The target is the DUF3574 domain-containing protein from Plastoroseomonas hellenica.

Target sequence: MLAFAGCAPQQQSECLAGTRPMVELNAYLGGNVSEADWQRFQTQILTPAFPEGMTVAWARGQWRNPDNGRQVREATRVLTILAGEDTRDRFNPVENAYRERFRQRSVLVTTRRVCGSL

Starting binder sequence: SDFEIRATVRYVDVVTDLEGRPLDRYRLDLDFGDTTYLIDLYKDGNTVSLRLGGEPISSLEYMRFMAEGDPSVSEADIEALADVVDAVMDEVRN

The two are predicted to dock like this:
């Protein structure tokens, strides 16, 4: 006789009518990649991986270099993608391609759950 | 400001623009106080440019963008930083 292991699966994170649960992914893309190299990357890698679409914005990145304690400022692209629950996994090959092509040691990627509509 | 401006520039690589033309890329590390600005310069023959979003930008506007929100950097500091960037661009051009 199997009893319930815990609470009901019903979540309280209800979305307003016309919206549904989605994942928002933000990637912070440094390395001062030229616009031409960026457009090639977007066409060859990013758009095929996420045909749903994306938003790209320019920002000022600031971080502390752990080797010497100095603040570093550089121009940065912020990439935003709204897609399904597998968004982070789908981004892995895009992230790896960016790191390899532009010699980046890491790419900061954040995710959060949102309610959205497409 | 009392902070010295230190600039270090090195050649990085060749990048290709959308029209297939080669650009020589240089990287400028621009130190001011506790901050280093990482700035790429693009050389096409006798022309050296700063770019943001694919468009050429003046050194002054670039440094305003890069220093924005830092209370330790005055407008006079921004002008001094931009002058150093211009001097480096002249050196790279020649």
């Amino acid at each position: 006789m199997l009893a319930f292991a815990g609470c009901a699966p019903q979540q309280q994170s209800e979305c307003l009518a016309g919206t549904r649960p989605m994942v928002e992914l933000n990637a912070y893309l440094g390395g001062n990649v030229s616009e031409a190299d960026w457009q090639r990357f977007q066409t060859q890698i990013l758009t095929p991986a996420f045909p749903e679409g994306m938003t790209v914005a320019w920002a000022r990145g600031q971080w502390r270099n752990p080797d010497n304690g100095r603040q570093v400022r550089e121009a940065t692209r912020v990439l935003t993608i709204l897609a399904g629950e597998d968004t982070r996994d789908r981004f892995n090959p895009v992230e790896n391609a960016y790191r390899e092509r532009f010699r980046q040691r890491s790419v900061l990627v954040t995710t959060r759950r949102v309610c959205g509509s497409l | 400001s009392d902070f010295e401006i230190r600039a270090t520039v090195r050649y990085v690589d060749v990048v290709t623009d959308l029209e297939g033309r080669p650009l020589d890329r240089y990287r400028l590390d621009l130190d001011f106080g506790d901050t280093t600005y990482l700035i790429d310069l693009y050389k096409d023959g006798n022309t050296v440019s700063l770019r943001l979003g694919g468009e050429p930008i003046s050194s002054l506007e670039y440094m305003r963008f890069m220093a924005e929100g830092d209370p330790s950097v005055s407008e006079a500091d921004i002008e001094a930083l931009a002058d150093v960037v211009d001097a480096v661009m002249d050196e790279v051009r020649n």

All structures and binding changes described here are computed predictions, not measurements.

Relative to the starting design, which is the first baseline, Y37H with L38F is predicted to weaken the interaction. Both edits lie in the binder's third strand. His37 rests against target Arg73 as tyrosine does. Phe38 keeps the backbone pairing with Arg73 and gains a backbone hydrogen bond to target Asn32, but loses leucine's packing on target Glu74. Binder Ala67 and Glu68 also lose their backbone bonds to Arg73, which a new salt bridge from binder Asp70 apparently does not offset.

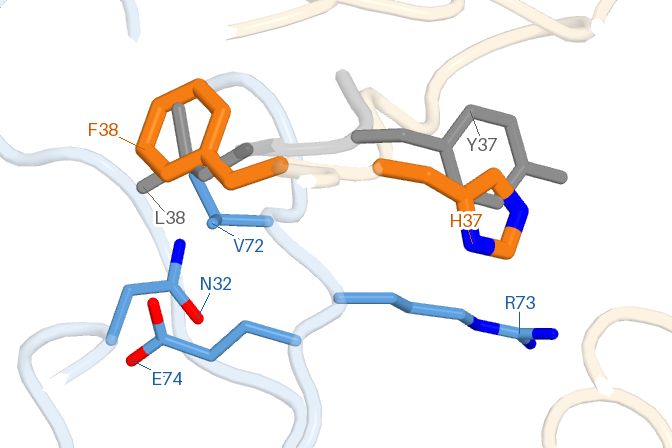
L38F and Y37H, with old side chains in gray, new ones in orange, and target Asn32, Val72, Arg73 and Glu74 in blue. Dashes in these pictures mark polar contacts in a single prediction; some don't hold up in repeat predictions, and the text doesn't count them.

The model suggests that T35K, A67D and G69Y together leave recognition of the target about the same. Lys35, in the third strand, keeps threonine's backbone bond to target Arg70 but brings a positive charge near target Arg73. Binder Asp67 and Asp70 form salt bridges with Arg73, and Tyr69 lies against target Arg60, while binder Met66 and Glu68 lose backbone bonds to Arg73. Gains and losses may cancel, and the baseline stays.

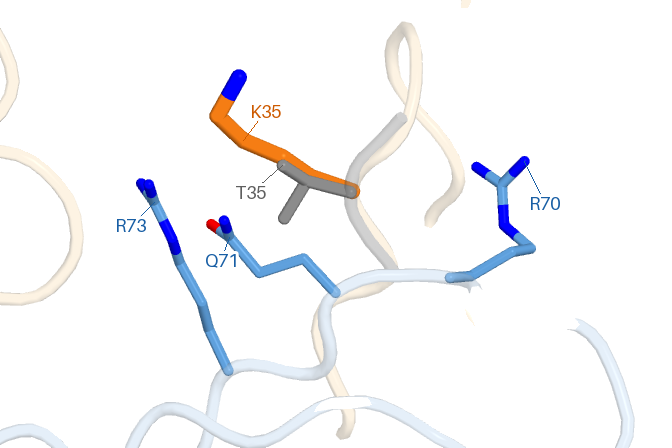
T35K beside target Arg70, Gln71 and Arg73.

For P56V with M89K, predicted binding is up. Neither position, one in a loop and the other in the second helix, touches the target steadily before or after. Elsewhere, binder Phe65 gains packing on target Ala75, and binder Met66 loses its packing on target Arg73. These small shifts do not explain the gain. Both edits are carried into the new baseline.

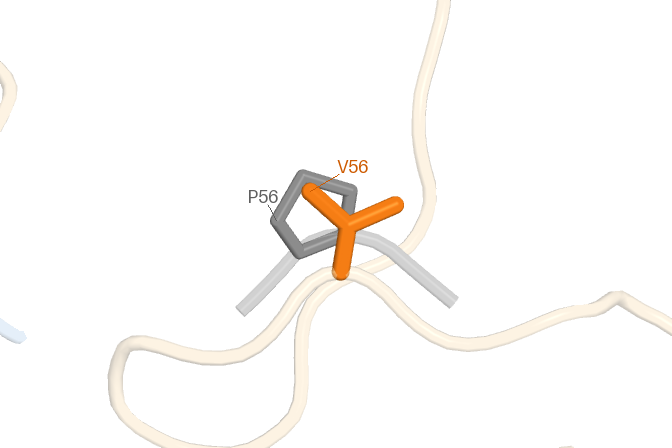
P56V, with no target residue close enough to be drawn.

Modelling T36S, M66H and E68F together gives greatly impaired binding, and the binder cannot be placed on the target with confidence. In the baseline, binder Thr36 hydrogen-bonds to target Arg70 from the pairing strand, Met66 packs against target Glu74, and Glu68 forms a salt bridge with target Arg60. Phenylalanine cannot make that bridge, but without a reliable structure the cause remains uncertain.

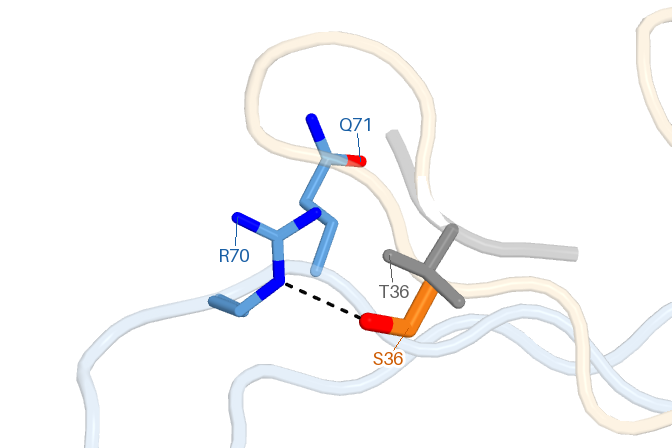
T36S near target Arg70 and Gln71.

The variant with G53M and E68Y is classed as reducing predicted affinity. Met53 adds a loop contact with target Trp58, which glycine only grazes. Tyr68 keeps the packing on target Arg60 and the backbone bond to target Arg73, but gives up the salt bridge. Either the lost charge or the reduced flexibility at position 53 could be responsible.

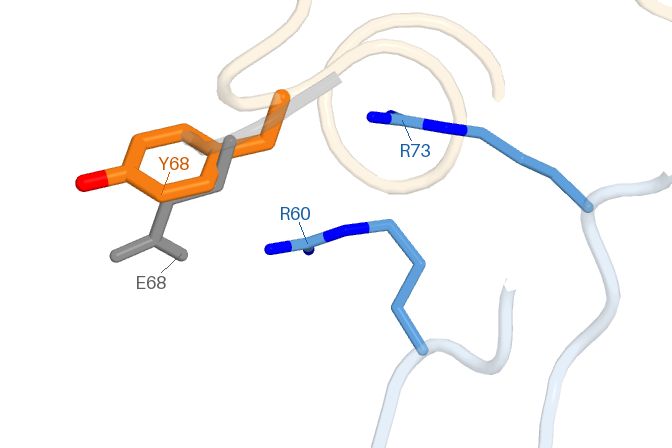
E68Y beside target Arg60 and Arg73.

Against the baseline, R27H with D40E makes the modelled interaction weaker. These positions, on the binder's second and third strands, both pack against target Asn32. The shorter His27 scarcely reaches it, whereas Glu40 keeps the packing and adds a hydrogen bond. An extra polar contact at this site is therefore no guarantee of a predicted gain.

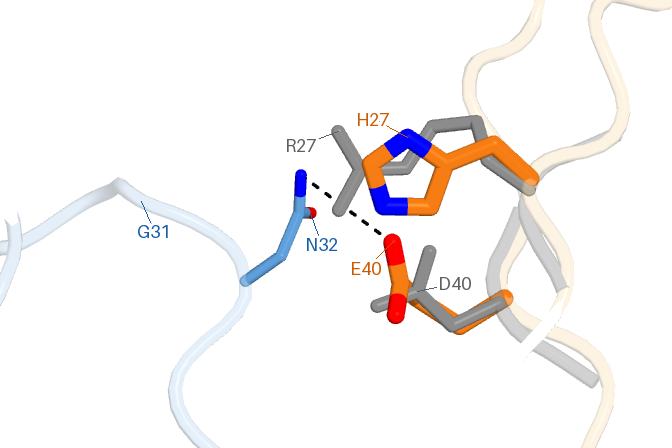
D40E and R27H near target Gly31 and Asn32.

The model suggests that F65L with E68A has little effect on recognition. Leu65, in the first helix, loses the ring's packing against target Ala59, Arg60 and Ala75, and Ala68 loses the salt bridge to Arg60. However, both new residues bond to Arg60 through their backbones, and binder Met66 now packs against it, which may compensate. The baseline is retained.

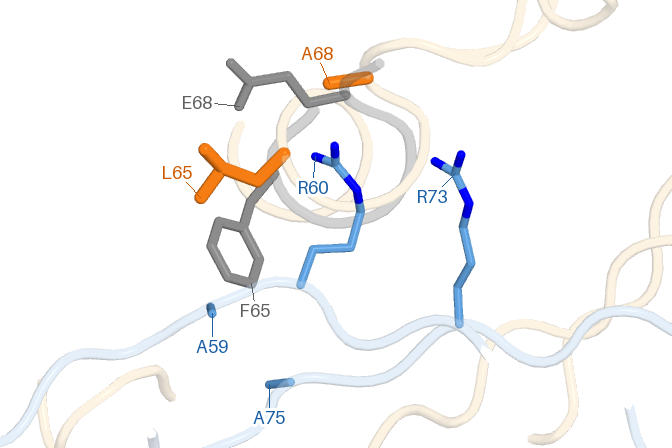
F65L and E68A with target Ala59, Arg60, Arg73 and Ala75.

For G33V with D34E, predicted binding is flat. In the loop before the third strand, Val33 keeps the backbone bond to target Arg70, and Glu34 keeps the backbone pairing with target Gln71. Contacts made by the main chain plausibly explain why these side chains can change. Neither edit is kept.

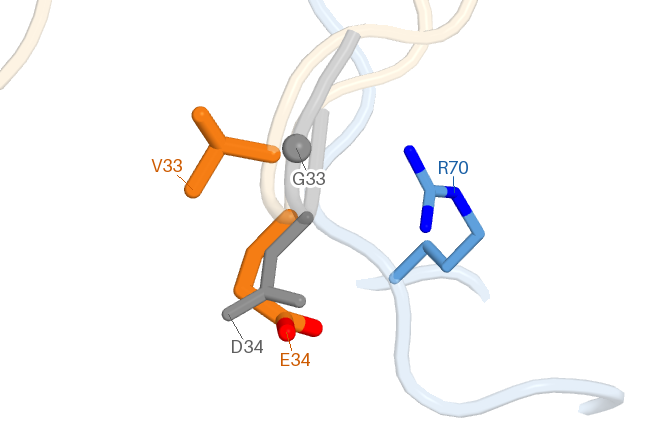
D34E and G33V near target Arg70.

Modelling F65V with E68G gives essentially unaltered binding. The binder again loses its aromatic packing and its salt bridge at target Arg60, while the backbones of Val65 and Gly68 bond to that arginine and Met66 packs against it. Binder Val15 and Leu18 also slip off target Ser34 and Glu35. This baseline seems to tolerate smaller residues at 65 and 68 together, and it stays in place.

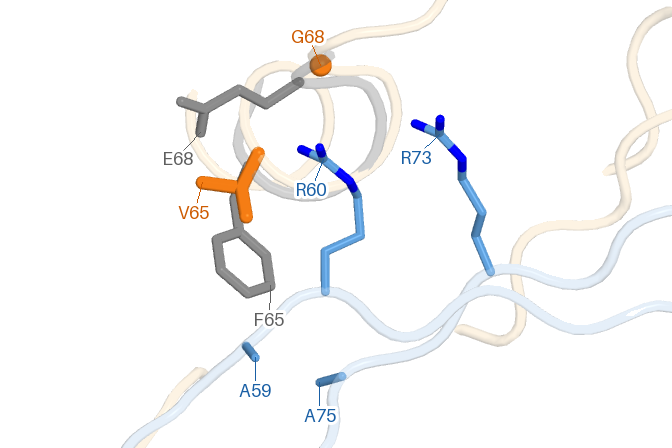
F65V and E68G with target Ala59, Arg60, Arg73 and Ala75.

The variant with L18I, D40L and G54D is classed as enhancing predicted affinity. Ile18, in a loop, keeps leucine's contact with target Glu35 but no longer packs on target Ala36 or Gln39. Asp54, in another loop, also lies against Glu35 despite their like charges. Leu40 packs on target Asn32 as aspartate does, and may help because an uncharged side chain is less costly to shield from water. No edit can be credited alone, and all three enter the new baseline.

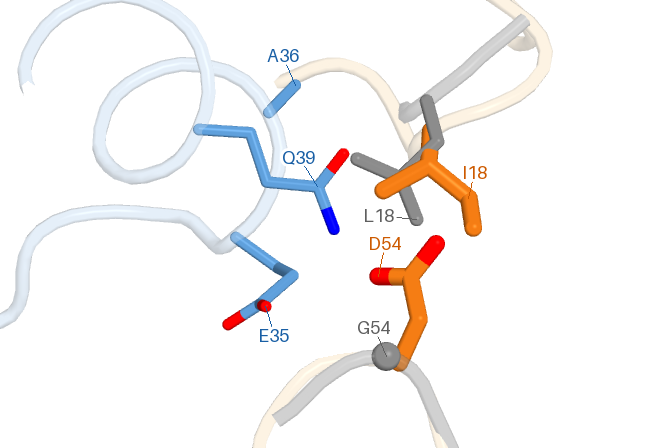
L18I and G54D near target Glu35, Ala36 and Gln39.

Relative to this baseline, D17E, L40E and F65M make the predicted interaction much weaker. Binder position 17 only brushes target Ala36 with either residue. Glu40 still packs on target Asn32 but puts a charge back at that site. Met65 keeps the backbone bond to target Arg60, yet loses the packing that Phe65 now makes across target Trp58, Ala59 and Arg60. The charge and the missing ring are both plausible causes.

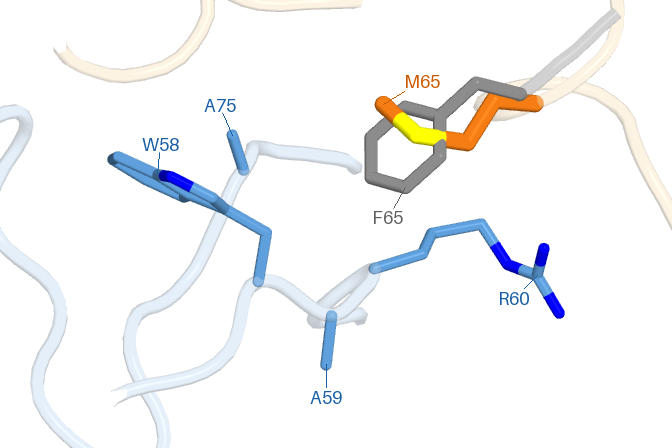
F65M with target Trp58, Ala59, Arg60 and Ala75.

The model suggests that L40Y with F65T severely hinders recognition. The larger Tyr40 contacts target Gly31 as well as Asn32, while Thr65 retains only its backbone bond to target Arg60. Binder Val15, Ile18 and Arg25 lose their contacts with target Ser34, Glu35 and Asn32, and binder Thr16 instead bonds to target Ser34 and Asp37. This pattern suggests that the binder has shifted to a poorer fit.

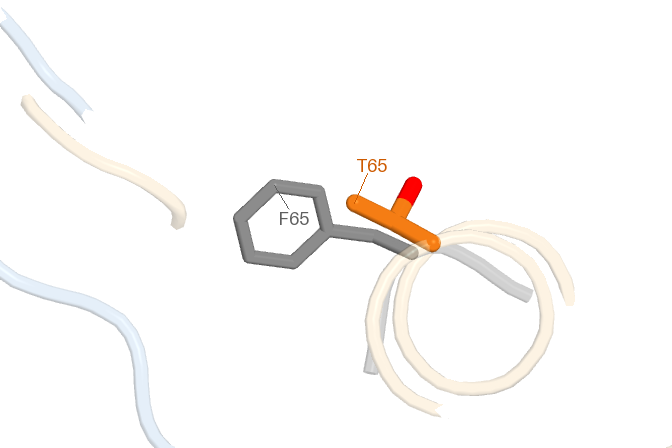
F65T, with the old binder laid onto the new pose and no target residue close enough to be drawn.

For L41F, F65L and S72D, predicted binding is down. Binder positions 41, in the third strand, and 72, in a loop, have no lasting contact with the target in either form. Leu65 loses the packing on target Trp58, Ala59 and Arg60. Binder Met66 again packs against Arg60, but it leaves target Arg73, and binder Glu68 stops packing on Arg60.

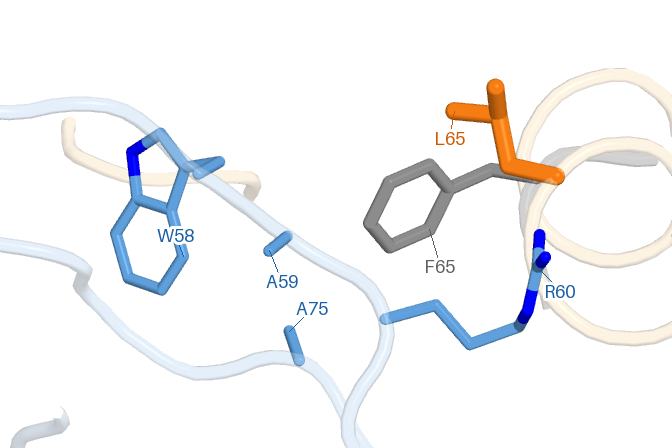
F65L with target Trp58, Ala59, Arg60 and Ala75.

Modelling F65I with G69P gives impaired binding. Ile65 also fails to reproduce the ring's packing. Pro69 gains a backbone bond to target Arg73, but the adjacent binder Glu68 loses its own bond to that residue and its salt bridge to target Arg60. Proline's restricted backbone may reshape the loop after the first helix.

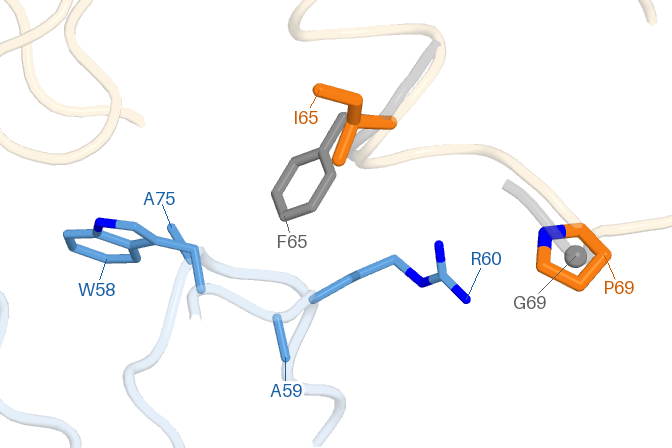
F65I and G69P with target Trp58, Ala59, Arg60 and Ala75.

The variant with R25L, Y37M and E68G is classed as sharply reducing predicted affinity. Leu25, in the second strand, touches target Ser34 but cannot supply arginine's hydrogen bond to the backbone of target Asn32. Met37 still packs on target Arg73, and Gly68 loses the salt bridge to target Arg60. Binder Val15 and Ile18 leave target Ser34 and Glu35, and binder Asp54 now risks repulsion from Glu35. Since E68G is tolerated in an earlier variant, the loss of Arg25 is a likely contributor, though it is not isolated.

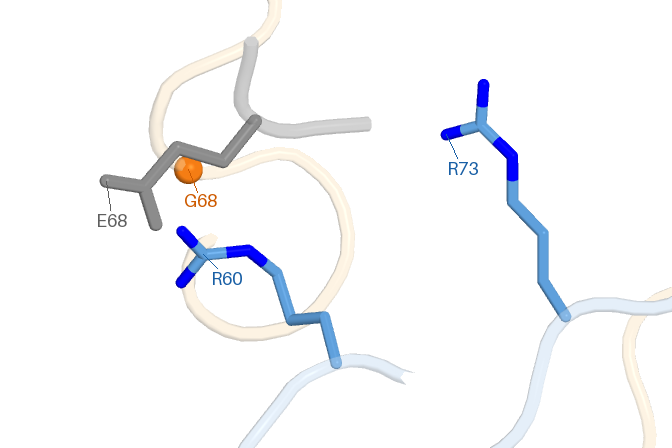
E68G beside target Arg60 and Arg73.

Compared with the baseline, F32Y with F65L makes the computed interaction weaker. Binder position 32, in the second strand, hardly touches target Arg70 with either ring. Leu65 again loses the packing on target Trp58, Ala59 and Arg60, and binder Met66 and Glu68 rearrange as in the previous Leu65 variant. The repetition points to F65L as the cost on this baseline.

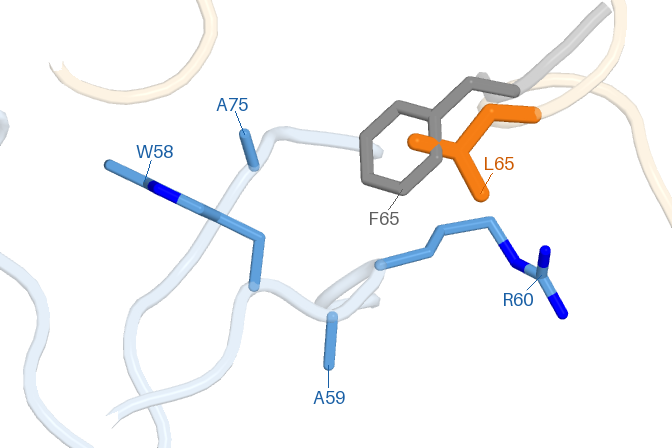
F65L with target Trp58, Ala59, Arg60 and Ala75.

The model suggests that D31F with A67E severely hinders recognition, and it finds no reliable placement for the binder. In the baseline, binder Asp31 packs against target Arg70 and forms a salt bridge with it, whereas Ala67 is only marginally in contact with target Arg73. Loss of the charge pair is the more obvious explanation, but it remains an inference.

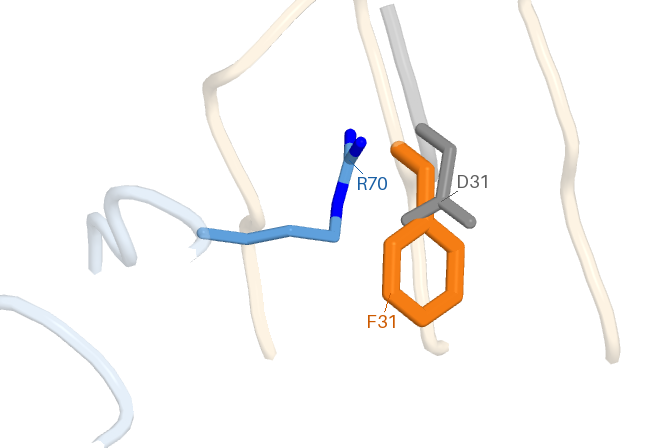
D31F near target Arg70, with the variant laid onto the earlier design's pose.

For D13E, M66Y and E68D, predicted binding is far down. Binder position 13, in the first strand, makes no steady contact either way. Tyr66 gains packing and a hydrogen bond at target Ala75 but stops packing on target Arg73. Asp68 keeps the charge, yet its shorter side chain scarcely reaches target Arg60, and both the salt bridge and the backbone bond to Arg73 disappear. A new bridge from binder Asp70 to Arg73 does not rescue the variant.

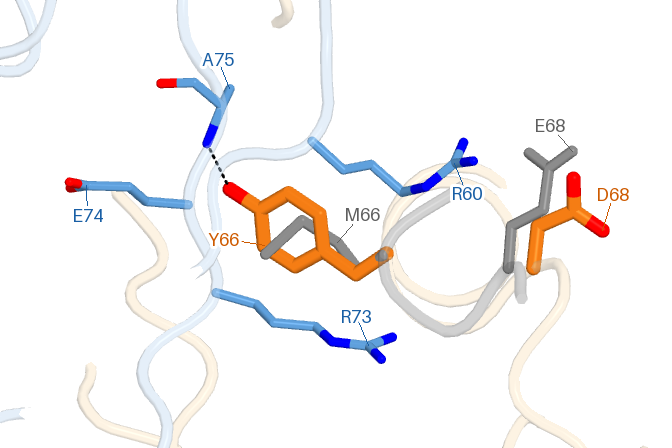
M66Y and E68D with target Arg60, Arg73, Glu74 and Ala75.

Modelling V15F with T16M gives greatly impaired binding. In the first strand, Phe15 makes less contact with target Ser34 than valine does, and Met16 loses threonine's faint contact with target Ser34 and Ala36. Binder Ile18 leaves target Glu35, and binder Arg25 loses its bond to target Asn32. The added bulk may push this edge of the binder away.

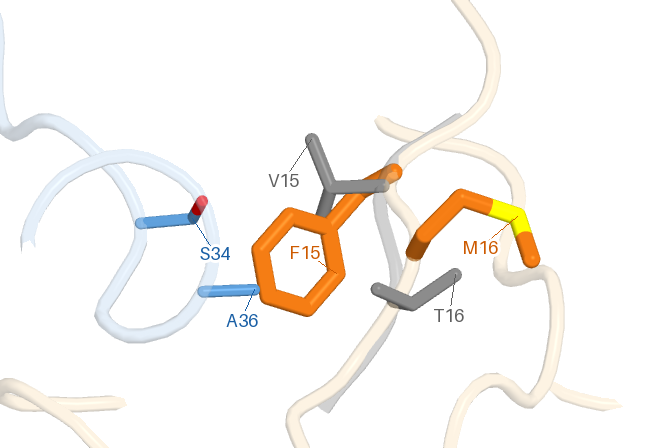
V15F and T16M near target Ser34 and Ala36.

The best design carries L18I, D40L, G54D, P56V and M89K. It is predicted to bind far better than the starting design, with a confidently modelled interface.

Final binder sequence: SDFEIRATVRYVDVVTDIEGRPLDRYRLDLDFGDTTYLILLYKDGNTVSLRLGDEVISSLEYMRFMAEGDPSVSEADIEALADVVDAVKDEVRN

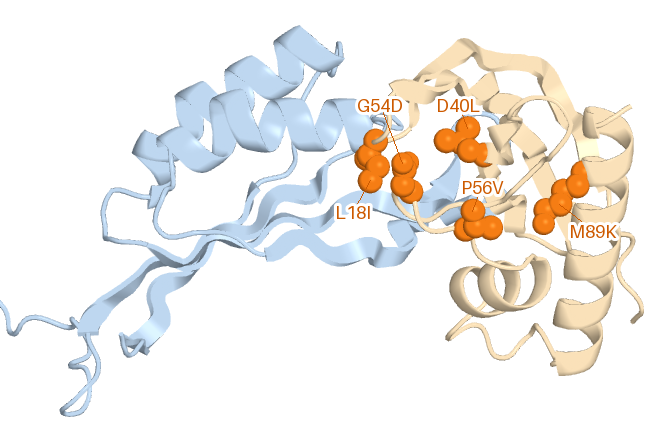
The final complex, with the target in pale blue, the binder in pale orange, and side chains that differ from the start as orange spheres.

The predictions favor a binder whose backbone, from Gly33 to Leu38, runs along target Arg70 to Arg73. Side chains at binder positions 33 and 34 can vary, while the best design retains Thr36 for a hydrogen bond to Arg70, Tyr37 against Arg73, and Leu38 against target Val72 and Glu74. An acidic residue at binder position 31 suits Arg70. Extra salt bridges to Arg73 never accompany a predicted gain.

Around target Trp58 to Arg60, the predictions favor binder Leu52 against the tryptophan and an aromatic ring at position 65, with Met66 nearby on target Arg73 and Glu74 and a glutamate at 68 long enough to reach Arg60. Smaller residues at 65 and 68 are tolerated together on the earlier baseline, but every variant of the best design that replaces either one fares worse.

Around target Asn32 to Glu35, the predictions favor compact hydrophobic residues at binder positions 15, 18 and 40, and a long hydrogen-bond donor, arginine, at 25. They argue against added bulk at 15 and 16, glutamate or tyrosine at 40, and changes that break the bond from Arg25 to the Asn32 backbone. Because every variant combines edits, these preferences are inferred from groups of changes.